The target is a DUF971 domain-containing protein from Balneolaceae.

Target sequence: MEPSTTPAGLEIDNENQKMLIEWGDGHLSVYPLYGLRKNCPCVVCRGGHSQMNKFEPEAFFEKDPARMEITSVKQIGNHALQITWHDGHDTGMYRWSTLRELDPENHKELDQ

Starting nanobody, numbered sequentially along the chain: EVQLVESGGGLVQAGGSLRLSCVASGITLSNNELAWYRQPPGNERDWVATIYEKYTFYADSVKGRFTVSRDNAKNTLYLQMNSLEPEDTATYYCWDYDNKIWGQGTLVTVSS

Structure prediction before any mutation:
Amino acid sequence: MEPSTTPAGLEIDNENQKMLIEWGDGHLSVYPLYGLRKNCPCVVCRGGHSQMNKFEPEAFFEKDPARMEITSVKQIGNHALQITWHDGHDTGMYRWSTLRELDPENHKELDQ
Amino acid sequence: EVQLVESGGGLVQAGGSLRLSCVASGITLSNNELAWYRQPPGNERDWVATIYEKYTFYADSVKGRFTVSRDNAKNTLYLQMNSLEPEDTATYYCWDYDNKIWGQGTLVTVSS
């Protein structure tokens, strides 16, 4: 596995509304929870049967985001993270490679 | 002018301990994302540990043996290295992600 998509550490900070991933190459990604929720990769969240499956990284820069809370996380094999949200939603499998690509630092141009 | 200067390296027997220091001048380290990297002889620079706000992260190879910390009053980043192994032999560098600056490095040699 590539170090840049291999998690070395994970922190959930519901108080400050962020999730942090330190990668094996030493890069730290910081994800506002609202953006993670809006970018849930599950079929329902991506528009289902006929809708877009495009991620929306602009959600990480929402100026007054709704508060979100993570109740638990579970690693799925070596390739993905399952997040359980406060409302019980847990059907999204966030691949590590997808999380690295969605890193808000890669999308700074979307910060208004 | 911004500078990072590492110190505390030296020769130590396997099983021993060292504490590295990285003193900053020209900047304040207090909330910066700071890291230690190491470059073993003839190899690439590898990530070792990161501190960001209250969060700390470690490479698997050093977890439980190394502790990263900072002392804001002294504007200094530390790496406490315990239970040293010959494989820890490297030049150790501090890195400030916010200012994009490396230190000059301090050599650690761990003998059998």
């Amino acid at each position: 596995m590539e170090p840049s998509t291999t998690p070395a550490g994970l922190e959930i900070d519901n108080e400050n509304q962020k999730m942090l991933i330190e990668w094996g190459d030493g890069h730290l990604s910081v994800y506002p929870l609202y953006g993670l929720r809006k970018n849930c990769p599950c079929v329902v969240c991506r528009g289902g049967h006929s809708q877009m499956n495009k991620f929306e990284p602009e959600a990480f820069f929402e100026k007054d985001p709704a508060r979100m809370e993570i109740t638990s996380v579970k690693q799925i094999g070596n390739h993905a993270l399952q997040i359980t949200w406060h409302d019980g939603h847990d059907t999204g499998m966030y691949r590590w490679s997808t999380l690295r690509e969605l890193d808000p630092e890669n999308h700074k141009e979307l910060d208004q | 002018e911004v500078q990072l200067v590492e110190s505390g390296g030296g020769l130590v027997q396997a099983g021993g301990s060292l504490r590295l220091s990285c003193v900053a001048s020209g900047i304040t380290l207090s909330n910066n994302e700071l890291a230690w990297y190491r470059q073993p002889p003839g190899n690439e620079r590898d990530w070792v540990a990161t501190i960001y706000e209250k969060y700390t992260f470690y490479a698997d190879s050093v977890k439980g043996r190394f502790t990263v910390s900072r002392d804001n009053a002294k504007n200094t980043l530390y790496l406490q290295m315990n239970s040293l192994e010959p494989e820890d032999t490297a030049t150790y560098y501090c890195w400030d992600y916010d200012n994009k600056i490396w230190g000059q490095g301090t050599l650690v040699t761990v003998s059998s």

All structures and outcomes here are computed predictions, and none has been measured.

## L34N/Y97D

Problem: Rate L34N/Y97D as a change to the nanobody's predicted binding.

Solution: Most likely very beneficial, and this variant becomes the baseline. In CDR3, Tyr97 gives up a hydrogen bond to the backbone of target Gly26. Asp97 makes no steady contact, nor does CDR1 position 34 before or after, so the contacts do not explain the gain.

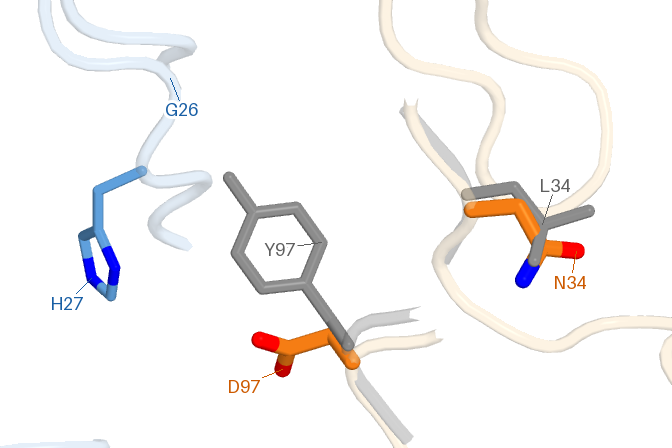
L34N/Y97D near target Gly26 and His27, with old side chains gray, new ones orange and target residues blue. Each close-up shows one of several predicted models, with close polar atoms joined by dashes; the text follows the consensus of the predictions, so the two can differ.

## E33K/Y55R

Problem: Is it true that E33K/Y55R would leave predicted binding unaffected?

Solution: No, it drops sharply, with no reliable pose. In the baseline, Glu33 of CDR1 touches target Leu28. Tyr55 of CDR2 lies against target Glu11, Asp13, Lys18 and Leu20 and hydrogen-bonds to Asp13. Positive charge looks attractive near those acids, but arginine may replace the ring's packing poorly.

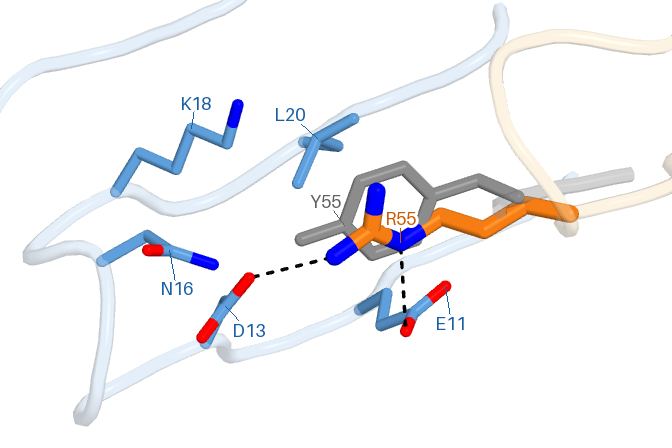
Y55R beside target Glu11, Asp13, Lys18 and Leu20.

## Y55H/Y58K

Problem: Does Y55H/Y58K cost us any predicted binding?

Solution: Yes, a great deal. His55 keeps the hydrogen bond to target Asp13 and still touches Leu20, but loses Glu11 and Lys18. CDR2 position 58 only grazes target Ala8 either way. In the framework, Trp47 loses target Asp25 and Lys63 loses its bond to the Ala8 backbone. Keeping the Asp13 bond is evidently not enough.

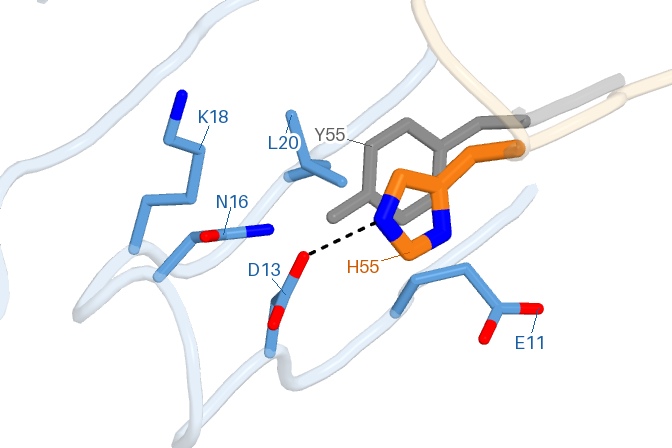
Y55H with target Glu11, Asp13, Lys18 and Leu20.

## Y52V/Y55L

Problem: Quick check on Y52V/Y55L: predicted gain, loss or wash?

Solution: A large loss, and the nanobody has no dependable placement. Tyr52 of CDR2 normally covers target Leu20 and Leu28, with Tyr55 also meeting Leu20. Valine and leucine are hydrophobic, but probably too small to cover these strand residues as two flat rings do.

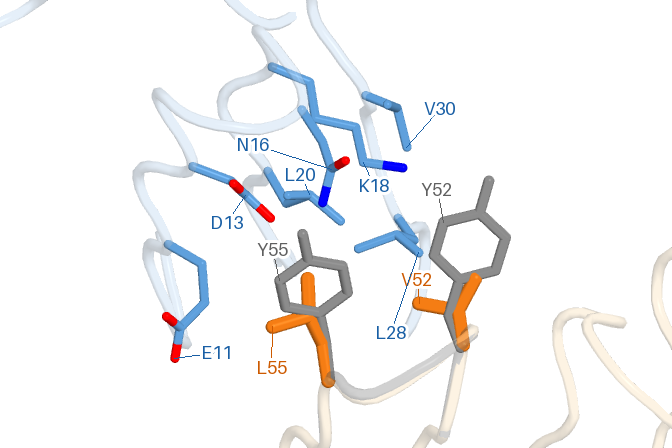
Y52V/Y55L overlaid on the baseline pose, near target Asp13, Leu20 and Leu28.

## E33G/Y55F

Problem: Determine whether predicted binding rises after E33G/Y55F.

Solution: Yes, it rises, giving a new baseline. Phe55 retains packing against target Glu11, Asp13 and Leu20, without the Asp13 hydrogen bond or the Lys18 contact. Gly33 gives up target Leu28. The binder's Lys54 loses its salt bridge to Asp13, its Glu53 now sits near that like charge, and its Lys63 loses the bond to target Ala8.

These losses do not explain a gain, and neither mutation can be credited alone. They do suggest that the hydroxyl at 55 is dispensable.

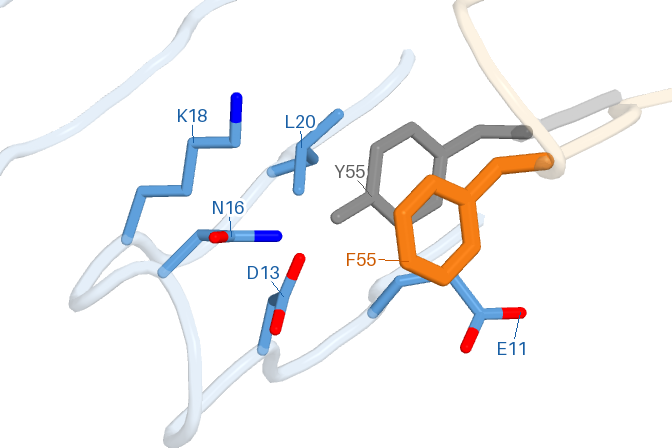
Y55F against target Glu11, Asp13, Lys18 and Leu20.

## T50R

Problem: Rate T50R for its predicted effect on binding.

Solution: Most likely neutral, so the baseline keeps Thr50. This CDR2 threonine hydrogen-bonds to target Glu22. Arginine forms a salt bridge there, rests against Leu28 and bonds to the Gly26 backbone, as framework Tyr37 now also does. The cost of ordering and desolvating a long charged side chain may offset these additions.

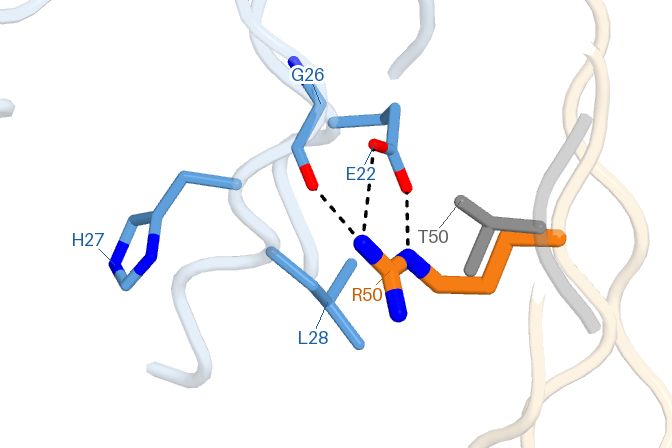
T50R with target Glu22, Gly26, His27 and Leu28.

## Y52R/F57H

Problem: Would Y52R/F57H leave predicted binding unaffected?

Solution: No, it falls steeply and the pose becomes uncertain. Baseline Tyr52 covers target Leu20, Leu28 and Val30, while Phe57 of CDR2 spans target Gly9, Glu11, Leu20, Glu22 and Leu28. Both replacements are more polar, which probably suits the leucines poorly.

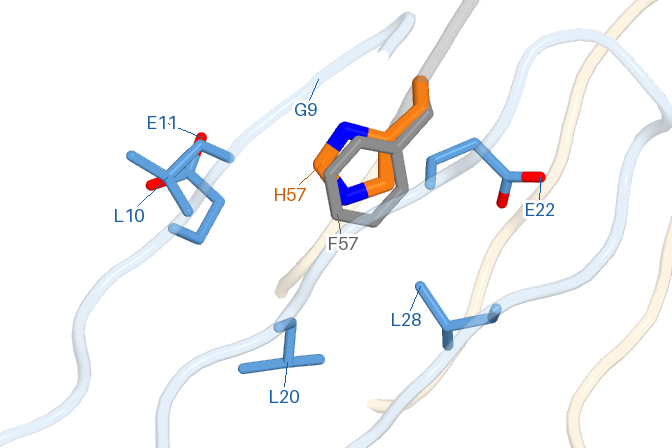
F57H overlaid on the baseline pose, near target Gly9, Leu20 and Leu28.

## F55N/F57K

Problem: Does F55N/F57K cost anything in predicted binding?

Solution: Yes, heavily, and no convincing complex emerges. Both baseline phenylalanines touch target Glu11 and Leu20. Asparagine and lysine could in principle bond to nearby acids, but the rings probably serve to cover the carbon portions of those side chains along with the leucine.

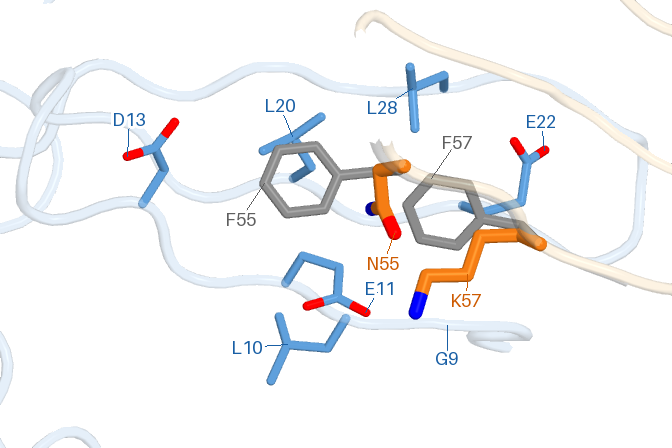
F55N/F57K overlaid on the baseline pose, near target Glu11, Asp13, Leu20 and Glu22.

## F55M/F57P

Problem: Is F55M/F57P a predicted gain, loss or wash?

Solution: A large loss, without a trustworthy pose. The rings over target Glu11 and Leu20 again go, this time for nonpolar residues. Methionine lacks a flat face, and proline may distort the CDR2 backbone, though their effects cannot be separated here.

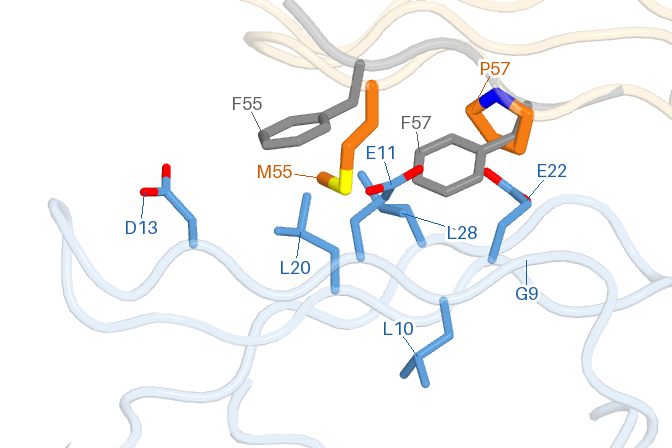
F55M/F57P overlaid on the baseline pose, near target Gly9, Glu11, Asp13 and Leu20.

## F57M

Problem: Determine whether predicted binding rises after F57M.

Solution: No, it falls a long way, and the pose shifts. Met57 keeps target Gly9, Glu11 and Leu20 and adds Leu10, but loses Glu22 and Leu28. The binder's Trp47 moves from target Gly26 to Gly9, its Tyr37 bonds to Glu22, and its Thr50 meets Leu28. These new contacts do not compensate, suggesting that the rigid Phe57 ring sets the nanobody's position across the strands.

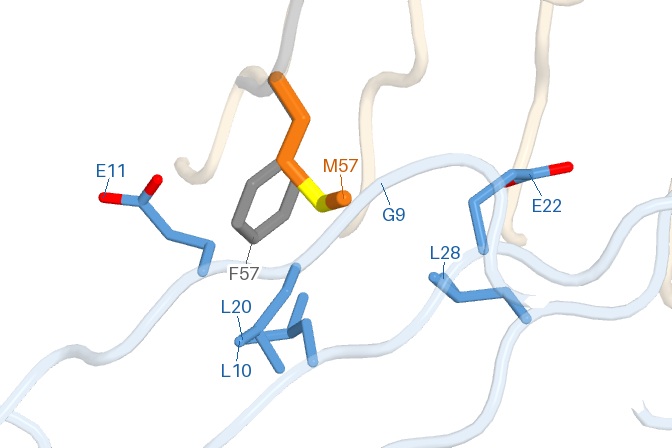
F57M near target Gly9, Leu10, Glu11 and Leu20, with the old binder overlaid on the new pose.

## Y52G/K54G

Problem: Rate the predicted effect of Y52G/K54G on binding.

Solution: Most likely very harmful, with no settled pose. Lys54 of CDR2 has no steady contact to lose, whereas Tyr52 covers target Leu20, Leu28 and Val30. The missing ring is the likelier cause, although two glycines could also loosen the loop.

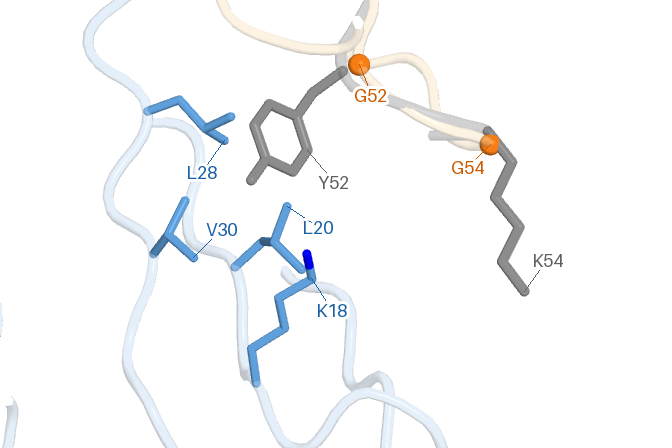
Y52G/K54G overlaid on the baseline pose, near target Lys18, Leu20, Leu28 and Val30.

## F57Y

Problem: Is it true that F57Y would leave predicted binding unchanged?

Solution: No, it drops sharply, and the model cannot place the nanobody reliably. Only a hydroxyl is added. Phe57 sits among target Gly9, Glu11, Leu20, Glu22 and Leu28, and that site may have neither room nor a suitable partner for the extra group. Being aromatic is not sufficient here.

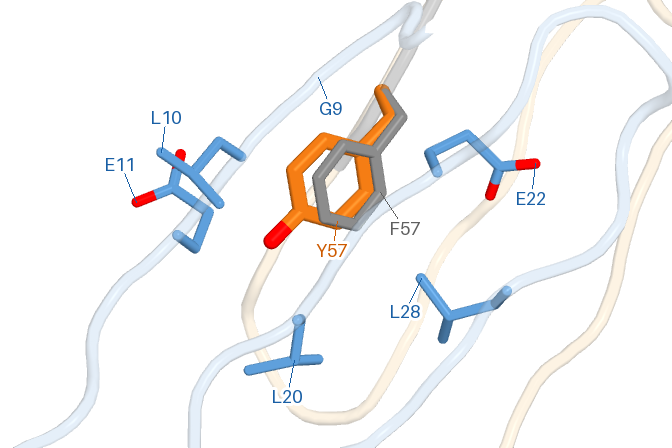
F57Y overlaid on the baseline pose, near target Gly9, Glu11, Glu22 and Leu28.

## Y52L

Problem: Does Y52L cost us any predicted binding?

Solution: Yes, a lot, and the docking becomes unreliable. Leucine seems a natural partner for target Leu20, Leu28 and Val30, yet it is shorter than tyrosine and branched. This single mutation suggests that the patch needs the ring's reach and shape as well as its hydrophobicity.

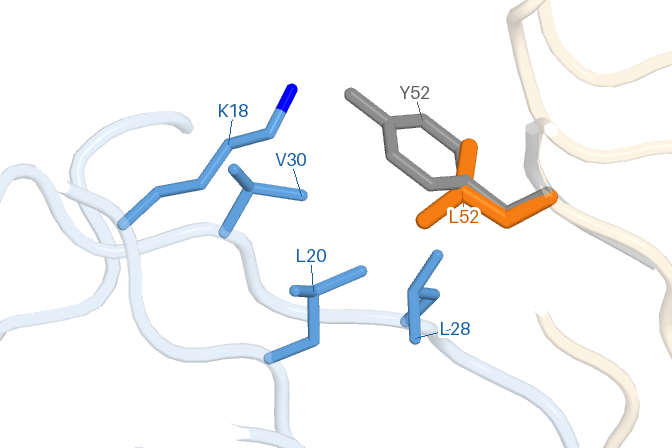
Y52L overlaid on the baseline pose, near target Leu20, Leu28 and Val30.

## F57L/Y58E

Problem: Quick check on F57L/Y58E: is a gain, loss or wash expected?

Solution: A large loss, with no credible pose. Tyr58 has no steady target contact in the baseline, so suspicion falls on Leu57, which may not span from target Gly9 to Leu28. Glu58 also adds negative charge near an acidic face and could contribute.

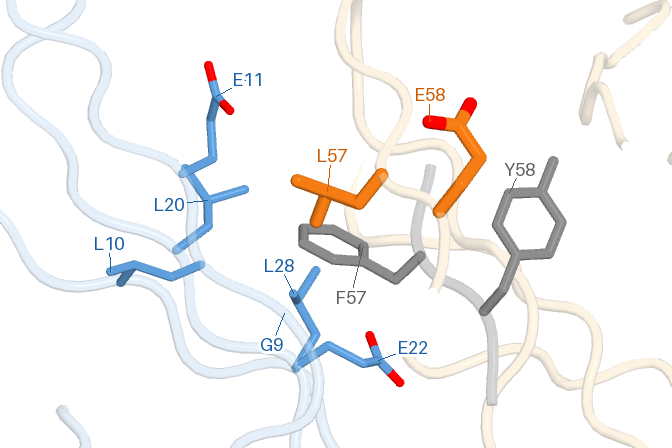
F57L/Y58E near target Gly9, Glu11, Glu22 and Leu28.

## Y52G

Problem: Determine whether predicted binding rises after Y52G alone.

Solution: No, it falls steeply, leaving no well-defined complex. Glycine has no side chain to lay over target Leu20, Leu28 and Val30. This mutation is therefore enough to account for the earlier Y52G/K54G result.

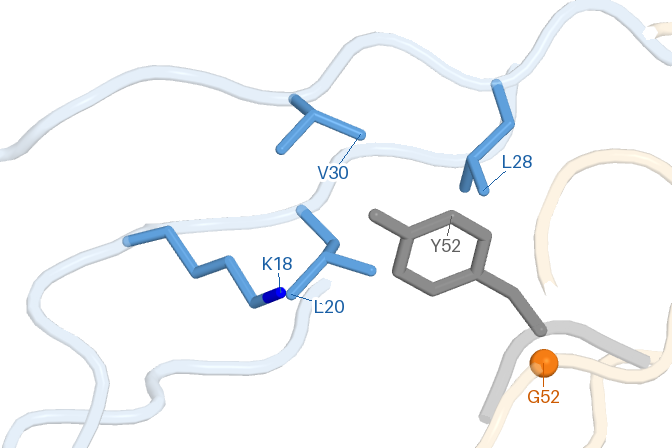
Y52G overlaid on the baseline pose, near target Leu20, Leu28 and Val30.

## D97R

Problem: Rate D97R as a change to predicted binding.

Solution: Most likely beneficial, and it becomes the baseline. Asp97 has no steady contact. Arg97 lies along target Leu28, hydrogen-bonds to its backbone and forms a salt bridge with Glu105 on a target helix. Framework Tyr37 also gains a bond to the target's Gly26 backbone. Arginine's length and charge plausibly let CDR3 engage strand and helix together.

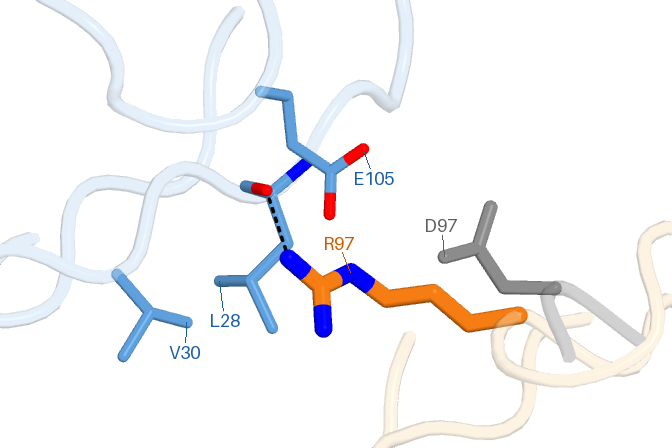
D97R with target Leu28, Val30 and Glu105.

## T50Y/R97H

Problem: Would T50Y/R97H leave predicted binding unaffected?

Solution: No, it drops considerably. Tyr50 touches target Leu28 but loses the hydrogen bond to Glu22. His97, shorter than arginine and mostly uncharged, only brushes target Leu28 and Glu105, without the backbone bond or salt bridge. Either set of lost polar contacts could contribute.

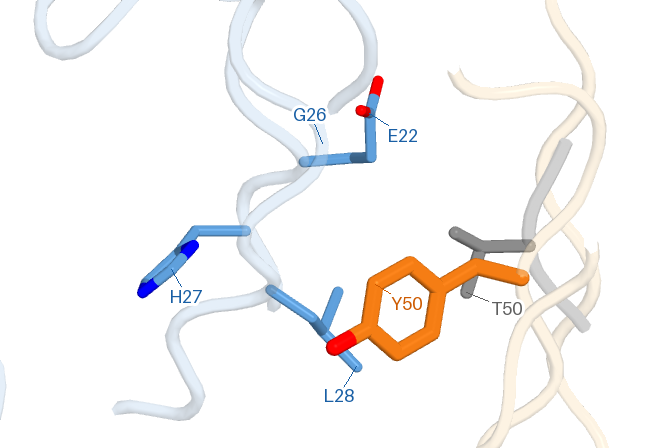
T50Y with target Glu22, Gly26, His27 and Leu28.

## Y52G/F55Y

Problem: Does Y52G/F55Y cost anything in predicted binding?

Solution: Yes, a great deal, and the pose is again unresolved. In this baseline, Tyr52 hydrogen-bonds to target Lys18 besides covering Leu20, Leu28 and Val30. Phe55 rests against target Glu11, Asp13 and Leu20. Since earlier baselines accommodate Tyr55, Gly52 is the probable cause.

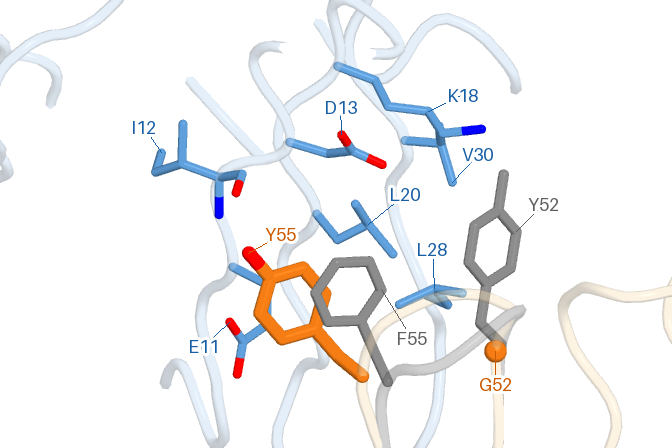
Y52G/F55Y overlaid on the baseline pose, near target Asp13, Lys18, Leu20 and Leu28.

## What the target favors

The best design is the D97R variant, carrying E33G/L34N/Y55F/Y97R relative to the start. It is predicted to bind far better than the starting nanobody, with a confidently modelled interface.

Final sequence: EVQLVESGGGLVQAGGSLRLSCVASGITLSNNGNAWYRQPPGNERDWVATIYEKFTFYADSVKGRFTVSRDNAKNTLYLQMNSLEPEDTATYYCWDRDNKIWGQGTLVTVSS

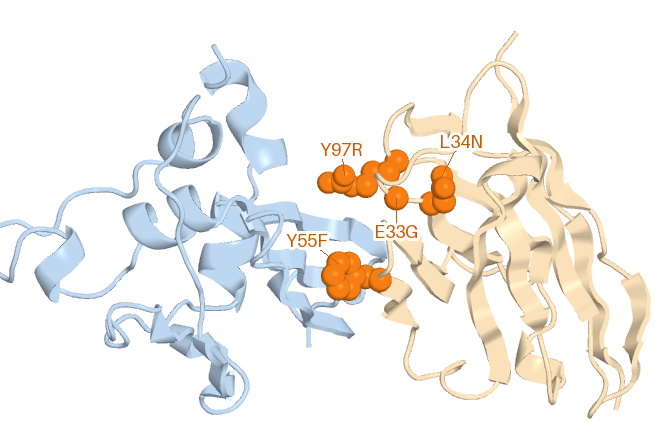
The final complex, with the target pale blue, the binder pale orange and side chains that differ from the start as orange spheres.

The predictions favor three CDR2 rings across the target's strands: Tyr52 over Leu20, Leu28 and Val30, Phe55 over Glu11, Asp13 and Leu20, and Phe57 between Gly9, Glu11, Glu22 and Leu28. Single mutations show how selective positions 52 and 57 are. The case for a six-membered ring at 55 rests on paired mutations, as does the case for Gly33 and Asn34.

Around this core, the predictions favor a long, positive side chain at 97 that reaches the target's Leu28 backbone and Glu105, an acid also paired with the binder's Lys100. Position 50 does equally well with threonine or arginine, both of which engage target Glu22. Framework Trp47 and Tyr37 contact the target around Gly26, and the binder's Glu53 pairs with target Lys18.

They argue against exchanging the three rings for aliphatic, small or charged residues, and against even an added hydroxyl at 57. Although this face carries several acids, positive charge helps in the models only when added at 97, with the aromatic core left intact.